# Reading an antibody interface on a bacterial lipoprotein

The surface covered here combines helix, strands and loops, with charged and hydrophobic side chains lying side by side. It belongs to a putative periplasmic or secreted bacterial lipoprotein, and the binder is an antibody Fv.

Target sequence: MPKRYTSRELIKLAEEYGWELVSVKGDHHNFKHQESRFVVTIVHPQKDVPIGRAVNTVKKIKLEVK

Starting antibody: VH: QVQLQESGPGLVKPSETLSLTCTVSGGSISSKYRFWGWIRQPPGKGLEWIGSISHRGRTYYNPSLKSRVTISVDTSKNQFSLKMNSMTAADTAVYYCARQQAIVSEDENVIKSFYINYWGQGTLVTVSS VL: QSALTQPPSVSGAPGQRVAISCTGSSADILNGDFIHWYQQLPRTAPKLLIYGNYIWSSGVPDRFSGSQSGTSASLVITGLQPEDEADYFCQSFEIKDFVNVFGTGTKVTVL

A model of the two together, with the target as the first chain:
């Protein structure tokens, strides 16, 4: 079973990898990184992020998607 | 990892000009969404924003200090600087350089806020004869 | 005339809950705006603690939390620890005049 994430855990991971908050719309928190073309959007608060979204978000945070 | 280091004199005579430089390492000063700021703190007192310079070189100043403050950037040295004219004893403070991260509107046309995610160590500037 | 007012001091015993208010004037930018919080340990530079009202900066313990409502924001420390003894500052941004505004500061004392 893939690891399940809370939104707090995803935000913590994003900050550890150097992502910075650049905008917020409602509960959608948008992060950018200088070495990535992607925007990482994290809905916060969210106790249980859907597994598919979490897996894709983690890959972007870790710079494993080009 | 971004690091900020203030440098400059710790003692300034009344009426003279303060000149401080902040050296940025671990990241480019020209980075998008980033502003470079100066904040001061008189001993035992609160924080006061002095001014900031954008990644494109545009300057913004605290209205109470604007007439005697100049902030500039030297991208070739990865540095930004503060000059403050006509120093008085009331200007005695710890001076911090800082990196500010902008929070913008969805269309990126409006800056909604800034937070300071990196601070220099601070340098005490004393104004005394 | 933007201002952010904080209580000068709050105190609590280890393990207790303390709250620090940050209140703007009626003309203040707090309503709908972002409040950020900084911790300043004795004889050190401030460091970012909470940004965007309630988002933790890297390395910040879960016992810190932030909230914002109307013209007021709050920083809460649950399970107070001796190392939390510090000065705490809120900060906002006045969009119209491009002014960074710091709160008056709160000293937290751990008894």
């Amino acid at each position: 079973m893939p690891k399940r994430y809370t939104s707090r855990e995803l935000i913590k991971l994003a900050e550890e990898y150097g992502w910075e908050l650049v905008s917020v719309k409602g509960d959608h928190h948008n992060f950018k990184h200088q070495e990535s073309r992607f925007v990482v959007t994290i809905v916060h608060p969210q106790k249980d992020v859907p597994i598919g979204r979490a897996v894709n978000t983690v890959k972007k945070i870790k710079l494993e998607v080009k | 990892q971004v690091q900020l280091q203030e440098s400059g004199p710790g003692l300034v005579k009344p009426s003279e000009t303060l000149s401080l430089t902040c050296t940025v390492s671990g990241g480019s000063i020209s980075s998008k969404y980033r502003f470079w700021g100066w904040i001061r703190q008189p001993p035992g007192k609160g924080l006061e924003w002095i001014g900031s310079i954008s990644h494109r070189g545009r300057t913004y100043y605290n209205p109470s200090l604007k007439s005697r403050v100049t902030i500039s950037v030297d991208t070739s040295k990865n540095q930004f600087s503060l000059k403050m004219n006509s120093m008085t004893a009331a200007d005695t403070a710890v001076y911090y350089c800082a990196r500010q991260q902008a929070i913008v509107s969805e269309d990126e046309n409006v800056i909604k806020s800034f937070y300071i995610n990196y601070w220099g160590q601070g340098t005490l500037v004393t104004v005394s004869s | 005339q933007s201002a952010l007012t904080q209580p000068p001091s709050v105190s609590g015993a280890p393990g207790q809950r303390v709250a620090i208010s940050c209140t703007g004037s009626s003309a203040d930018i707090l309503n709908g705006d972002f409040i950020h919080w900084y911790q300043q340990l004795p004889r050190t530079a401030p460091k970012l603690l909470i940004y965007g009202n309630y988002i933790w900066s890297s390395g910040v313990p879960d016992r810190f939390s932030g909230s914002q409502s109307g013209t007021s924001a709050s920083l809460v420390i649950t399970g107070l620890q001796p190392e939390d003894e510090a000065d705490y500052f809120c900060q906002s941004f006045e969009i119209k005049d491009f002014v960074n505004v710091f709160g008056t500061g709160t000293k937290v004392t751990v008894l």

Binder residues carry H: (heavy) or L: (light), numbered sequentially along each chain; unprefixed residues are the target's. Each mutant is compared with the template, the best design so far. All structures are computed, and every reported effect rests on a model's assessment of the interface, not on measurement.

## Mutant 1

What does H:Q101T do in CDR-H3?

Prediction: It is expected to impair binding. The glutamine packs against E20, but with threonine the model finds no reliable pose, leaving the cause unclear.

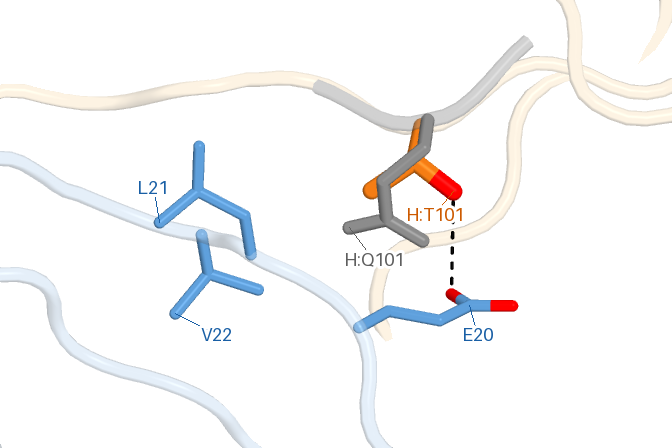
H:Q101T near E20, L21 and V22, with the old side chain gray, the new orange and target residues blue. In every panel, a dashed line is a polar contact in that particular model; the text counts only contacts that most of the models share.

## Mutant 2

How does the framework edit L:Y51L fare?

Prediction: Modelled binding is impaired. Tyrosine hydrogen-bonds to E15 and packs against E15 and L21. Leucine, lacking a hydroxyl, keeps only L21, so losing E15 is a likely cause. L:Y54 also loses its hydrogen bond to H29.

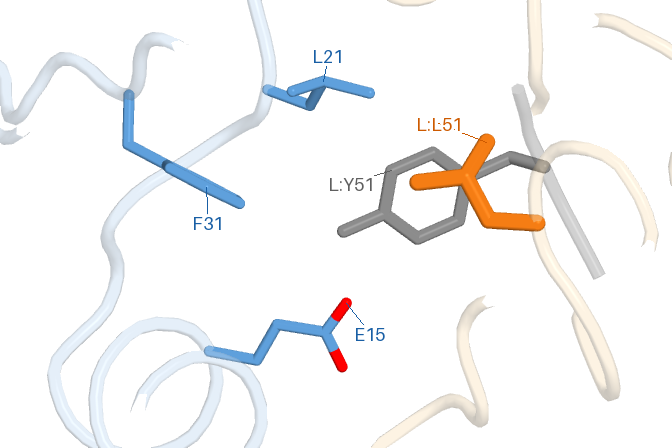
L:Y51L near E15, L21 and F31.

## Mutant 3

What about L:Y51H at the same position?

Prediction: This edit is predicted to impair binding severely, and no dependable pose emerges. Histidine can hydrogen-bond, but may be too short to span L21 and E15 as tyrosine does.

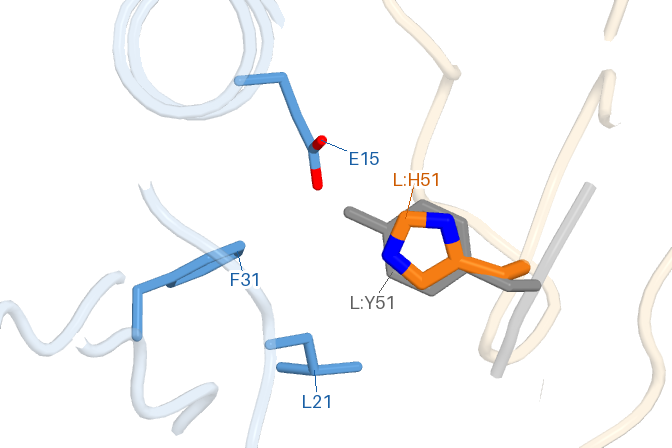
L:Y51H beside E15, L21 and F31.

## Mutant 4

What follows from L:N53K in CDR-L2?

Prediction: Binding is predicted to improve. Asparagine has no stable contact, whereas lysine packs against V24, probably through its long hydrocarbon stem, and its backbone hydrogen-bonds to H29. Neighbouring L:Y54 trades its earlier H29 and H44 contacts for a backbone hydrogen bond to H44. This mutant becomes the template.

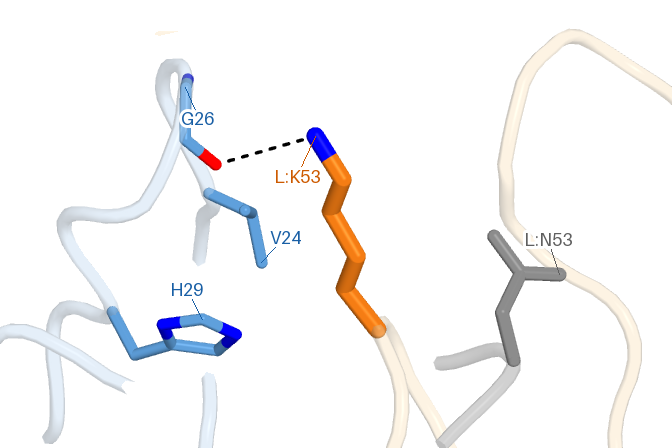
L:N53K near V24, G26 and H29, with the old binder overlaid on the new pose.

## Mutant 5

How does L:K53W compare?

Prediction: Tryptophan is expected to impair binding. The V24 and H29 contacts disappear, although L:Y54 regains packing on H44. A rigid ring apparently cannot settle where flexible lysine does.

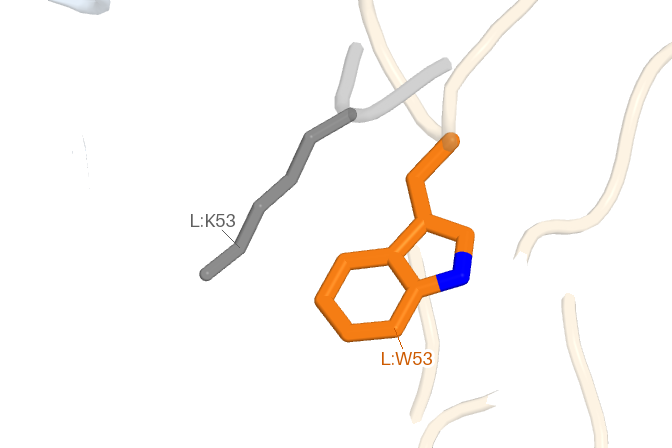
L:K53W, with the old binder overlaid on the new pose.

## Mutant 6

What happens with H:S30N + H:N117S + L:Y51S + L:W56S?

Prediction: Together they greatly impair computed binding, leaving no trustworthy pose. Serines replace residues that engage E20 (H:N117), E15 and L21 (L:Y51), and R8 (L:W56); H:S30 has no stable contact. Losing the aromatic rings plausibly hurts, but no edit is isolated.

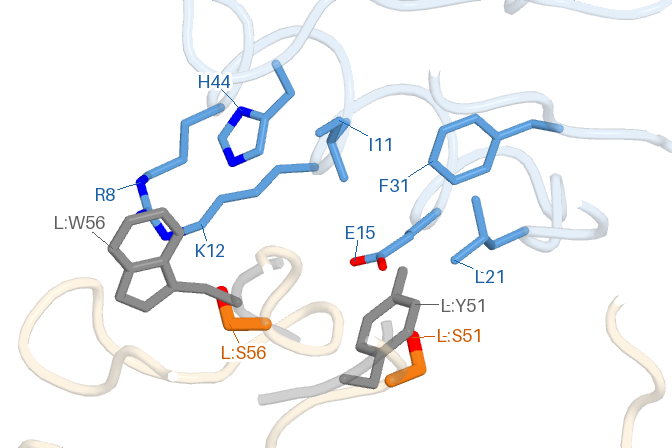
L:W56S and L:Y51S amid R8, I11, K12, E15, L21, F31 and H44.

## Mutant 7

Where does L:K53S leave the design?

Prediction: It is predicted to impair binding. Serine holds neither V24 nor H29, and L:Y54 loses its bond to H44. Of the residues tried here, only lysine seems to combine enough reach and flexibility.

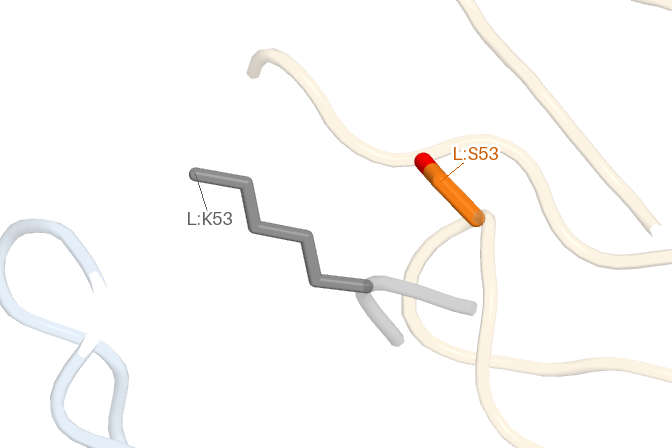
L:K53S, with the old binder superimposed on the new pose.

## Mutant 8

What does H:S31Y bring to CDR-H1?

Prediction: The model expects it to improve binding. Serine only grazes Q34, while tyrosine packs against it, probably offering this loop residue a broader surface. H:R34 switches from packing on Q34 to hydrogen-bonding with it. The edit is kept.

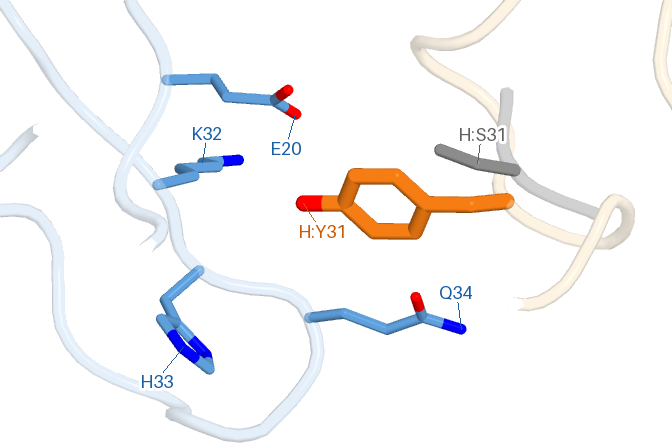
H:S31Y near E20, K32, H33 and Q34.

## Mutant 9

How does H:Y33N + H:Y115R + L:G52S + L:Y54L fare?

Prediction: The set is predicted to impair binding. Replacing the tyrosines removes H:Y33's hold on V22 and K32, H:Y115's packing and hydrogen bond at L21, and L:Y54's bond to H44. L:S52, like glycine, merely brushes L21. CDR-H3 gains bonds to S23 and V24 but loses its K25 salt bridge. Blame cannot be assigned individually.

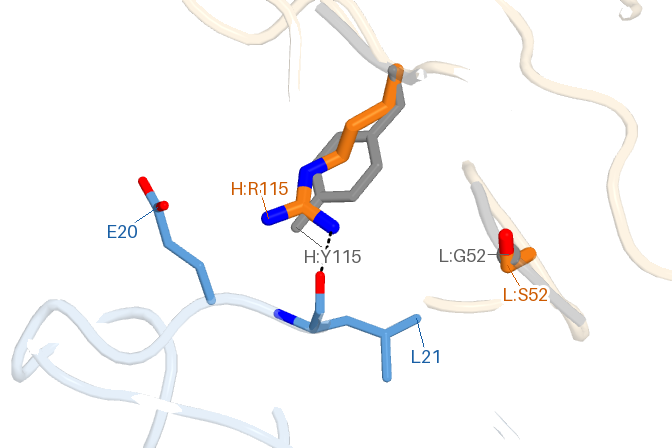
H:Y115R and L:G52S near E20 and L21.

## Mutant 10

What comes of H:S30N + H:E106K + H:N117G + L:Y51I?

Prediction: Computed binding is sharply impaired. Hydrogen bonds from H:S30 to Q34, H:N117 to E20 and L:Y51 to E15 vanish, and isoleucine hardly reaches L21. H:K106 puts positive charge beside K25, where glutamate formed a salt bridge. Any of these could contribute.

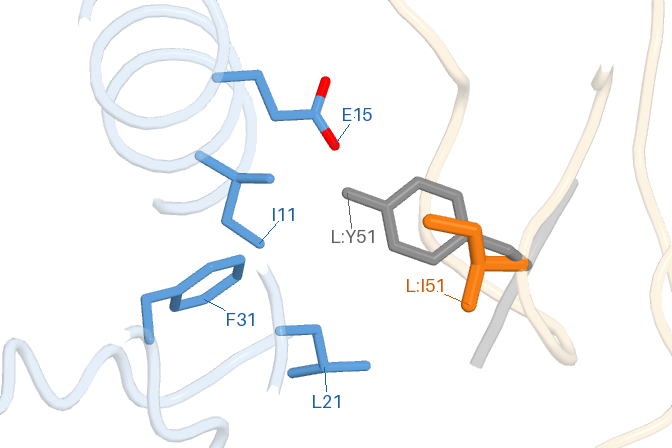
L:Y51I among I11, E15, L21 and F31.

## Mutant 11

What is the effect of H:I116L in CDR-H3?

Prediction: Modelled binding is essentially unchanged. Neither of these similar hydrophobic residues makes lasting contact with the target.

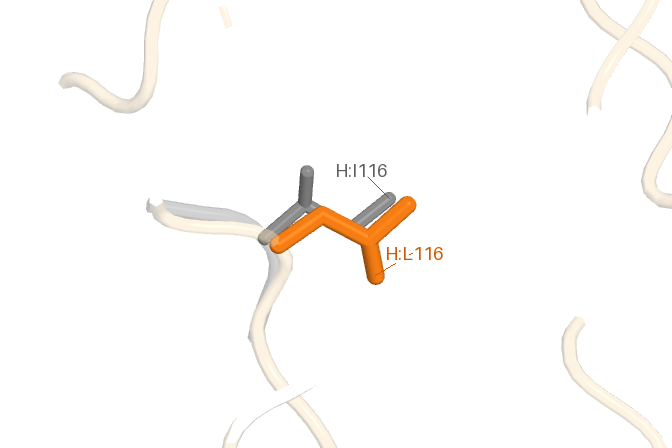
A close-up of H:I116L.

## Mutant 12

And H:A102W, in the same loop?

Prediction: It is predicted to impair binding greatly. Both residues only skim L21 and V22, and H:R34 loses its bond to Q34. These contacts hardly explain so large a drop; the bulky ring may strain the loop.

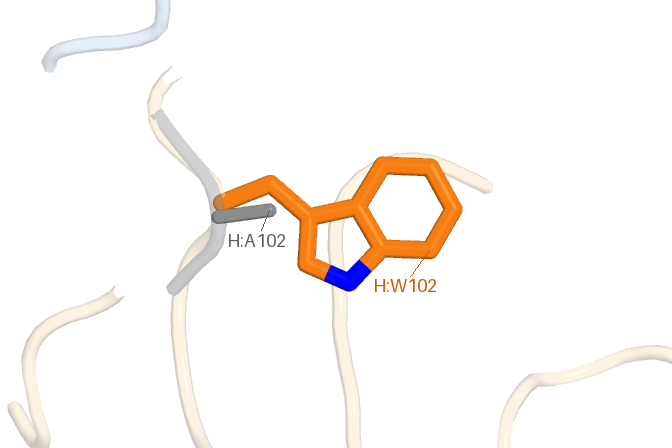
A close-up of H:A102W.

## Mutant 13

What does L:N100I do in CDR-L3?

Prediction: Expected binding stays about level. Neither the polar nor the hydrophobic side chain engages the target.

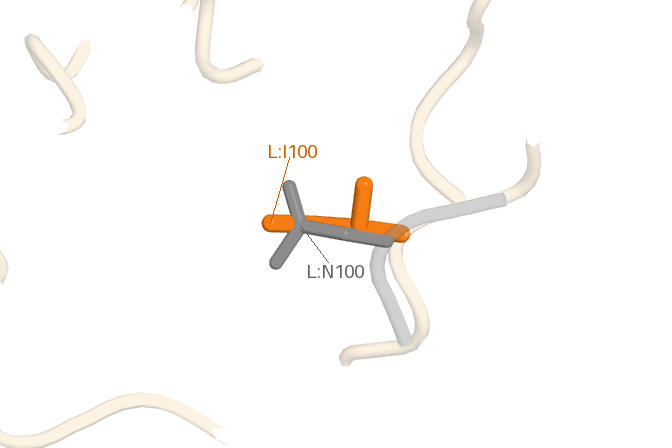
A close-up of L:N100I.

## Mutant 14

How does CDR-H1 respond to H:R34N?

Prediction: Binding is predicted to remain much the same. Arginine's salt bridge to E20 and hydrogen bond to Q34 give way to a faint touch on E20. They appear dispensable, perhaps because H:R99 also pairs with E20.

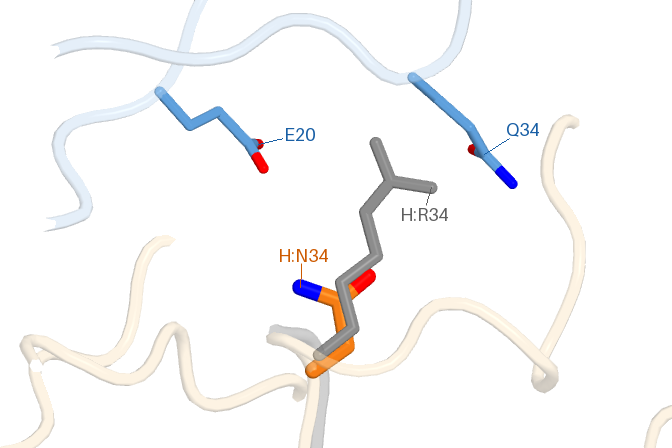
H:R34N near E20 and Q34.

## Mutant 15

What does H:Q101T do on the current template?

Prediction: This time it is predicted to improve binding. Glutamine packs on E20 and hydrogen-bonds to the L21 backbone; threonine packs on E20 and hydrogen-bonds to it instead. H:N117 loses its E20 bond, and H:I103 its L21 packing. Only L:N53K and H:S31Y distinguish this from mutant 1, so the effect appears to depend on context. The edit carries forward.

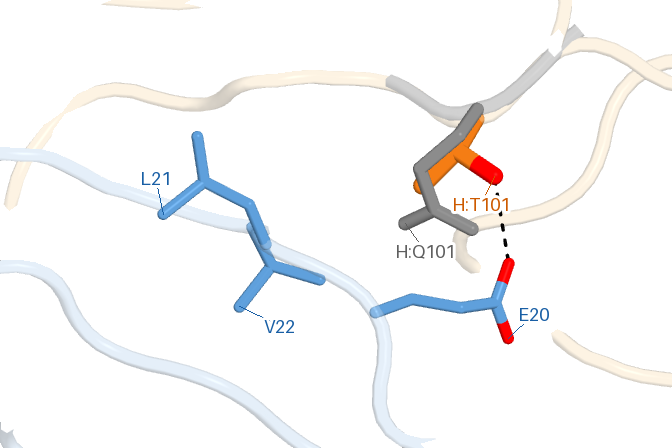
H:Q101T beside E20, L21 and V22.

## Mutant 16

What follows from L:Y54G in CDR-L2?

Prediction: Computed binding barely moves. Both the ring and the backbone hydrogen bond to H44 go, suggesting that this template depends on neither.

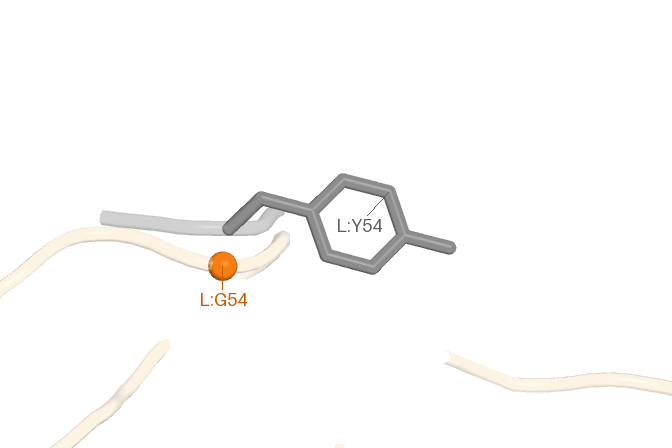
A close-up of L:Y54G.

## Mutant 17

How does H:R34Y + H:G57R + H:E106P + H:N117R fare?

Prediction: The combination is predicted to improve binding. Where H:N117 only grazed E20, arginine packs against and forms salt bridges with E15 and E20. H:Y115 gains a hydrogen bond to E20 as H:T101 loses its own. H:Y34 gives up arginine's bonds to E20 and Q34, H:P106 keeps K25 packing without the salt bridge, and position H:57 stays out of contact.

Positive charge between the glutamates is a plausible driver, though H:N117R is never tested alone. This becomes the template.

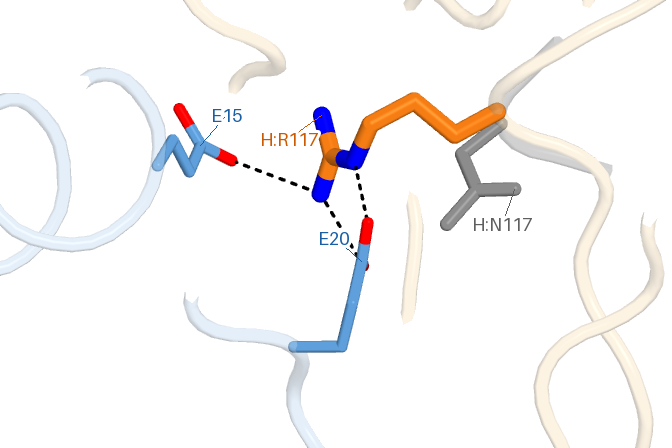
H:N117R with E15 and E20.

## Mutant 18

What does H:E108D do in CDR-H3?

Prediction: Little change in binding is expected. The shorter acid loses the K32 salt bridge, and H:Y33 its hydrogen bond there. New contacts may compensate: H:D107 pairs with K25, and H:P106 packs on S23.

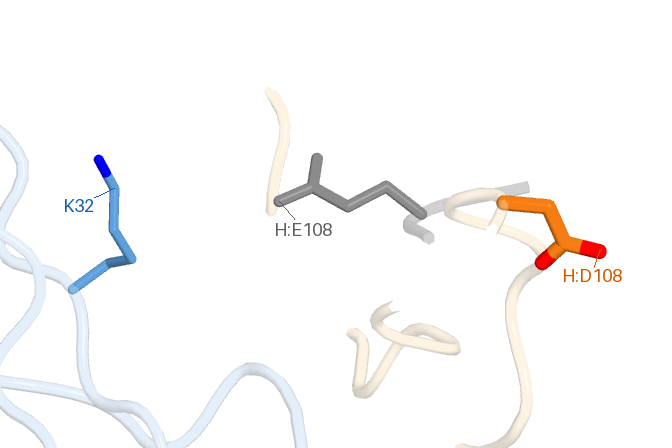
H:E108D near K32.

## The resulting design

Mutant 17 is best overall, carrying H:S31Y + H:R34Y + H:G57R + H:Q101T + H:E106P + H:N117R + L:N53K. Its interface is modelled confidently, and its predicted binding is far better than the starting antibody's.

Final sequence: VH: QVQLQESGPGLVKPSETLSLTCTVSGGSISYKYYFWGWIRQPPGKGLEWIGSISHRRRTYYNPSLKSRVTISVDTSKNQFSLKMNSMTAADTAVYYCARQTAIVSPDENVIKSFYIRYWGQGTLVTVSS VL: QSALTQPPSVSGAPGQRVAISCTGSSADILNGDFIHWYQQLPRTAPKLLIYGKYIWSSGVPDRFSGSQSGTSASLVITGLQPEDEADYFCQSFEIKDFVNVFGTGTKVTVL

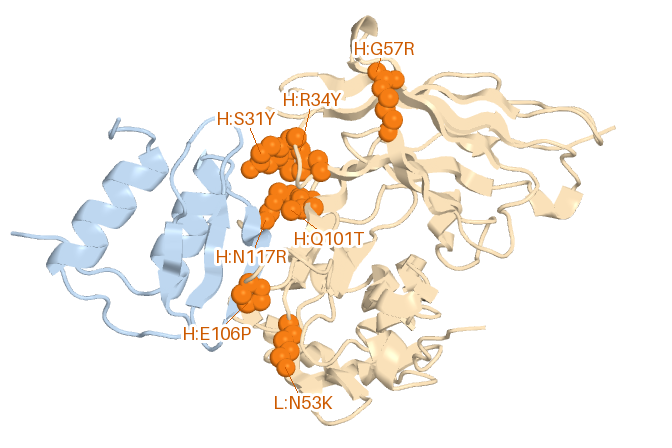
The final complex, with the target pale blue, the binder pale orange and changed side chains as orange spheres.

## What this target wants

The predictions favor a binder centred on E15, E20 and L21. Tyrosine at L:51 combines a hydroxyl for E15 with a ring for L21, and every replacement tried falls short. H:R99 and H:R117 supply positive charge for the glutamates, while H:Y115 and, in this context, H:T101 pack against E20.

Around that centre, the models favor aromatic packing: H:Y31 on Q34, H:Y33 on V22 and K32, L:F34 on V24 and L:W56 on R8. H:V104 bonds backbone to backbone with V22, and L:D62 pairs with R8, though neither is tested by an edit. Lysine is preferred at L:53, even though its contacts do not persist in the final model.

The predictions argue against tryptophan at H:102 or L:53 and, more tentatively, against shedding several aromatic contacts together or placing positive charge beside K25. The salt bridges from H:R34 and H:E108, like the ring of L:Y54, appear optional.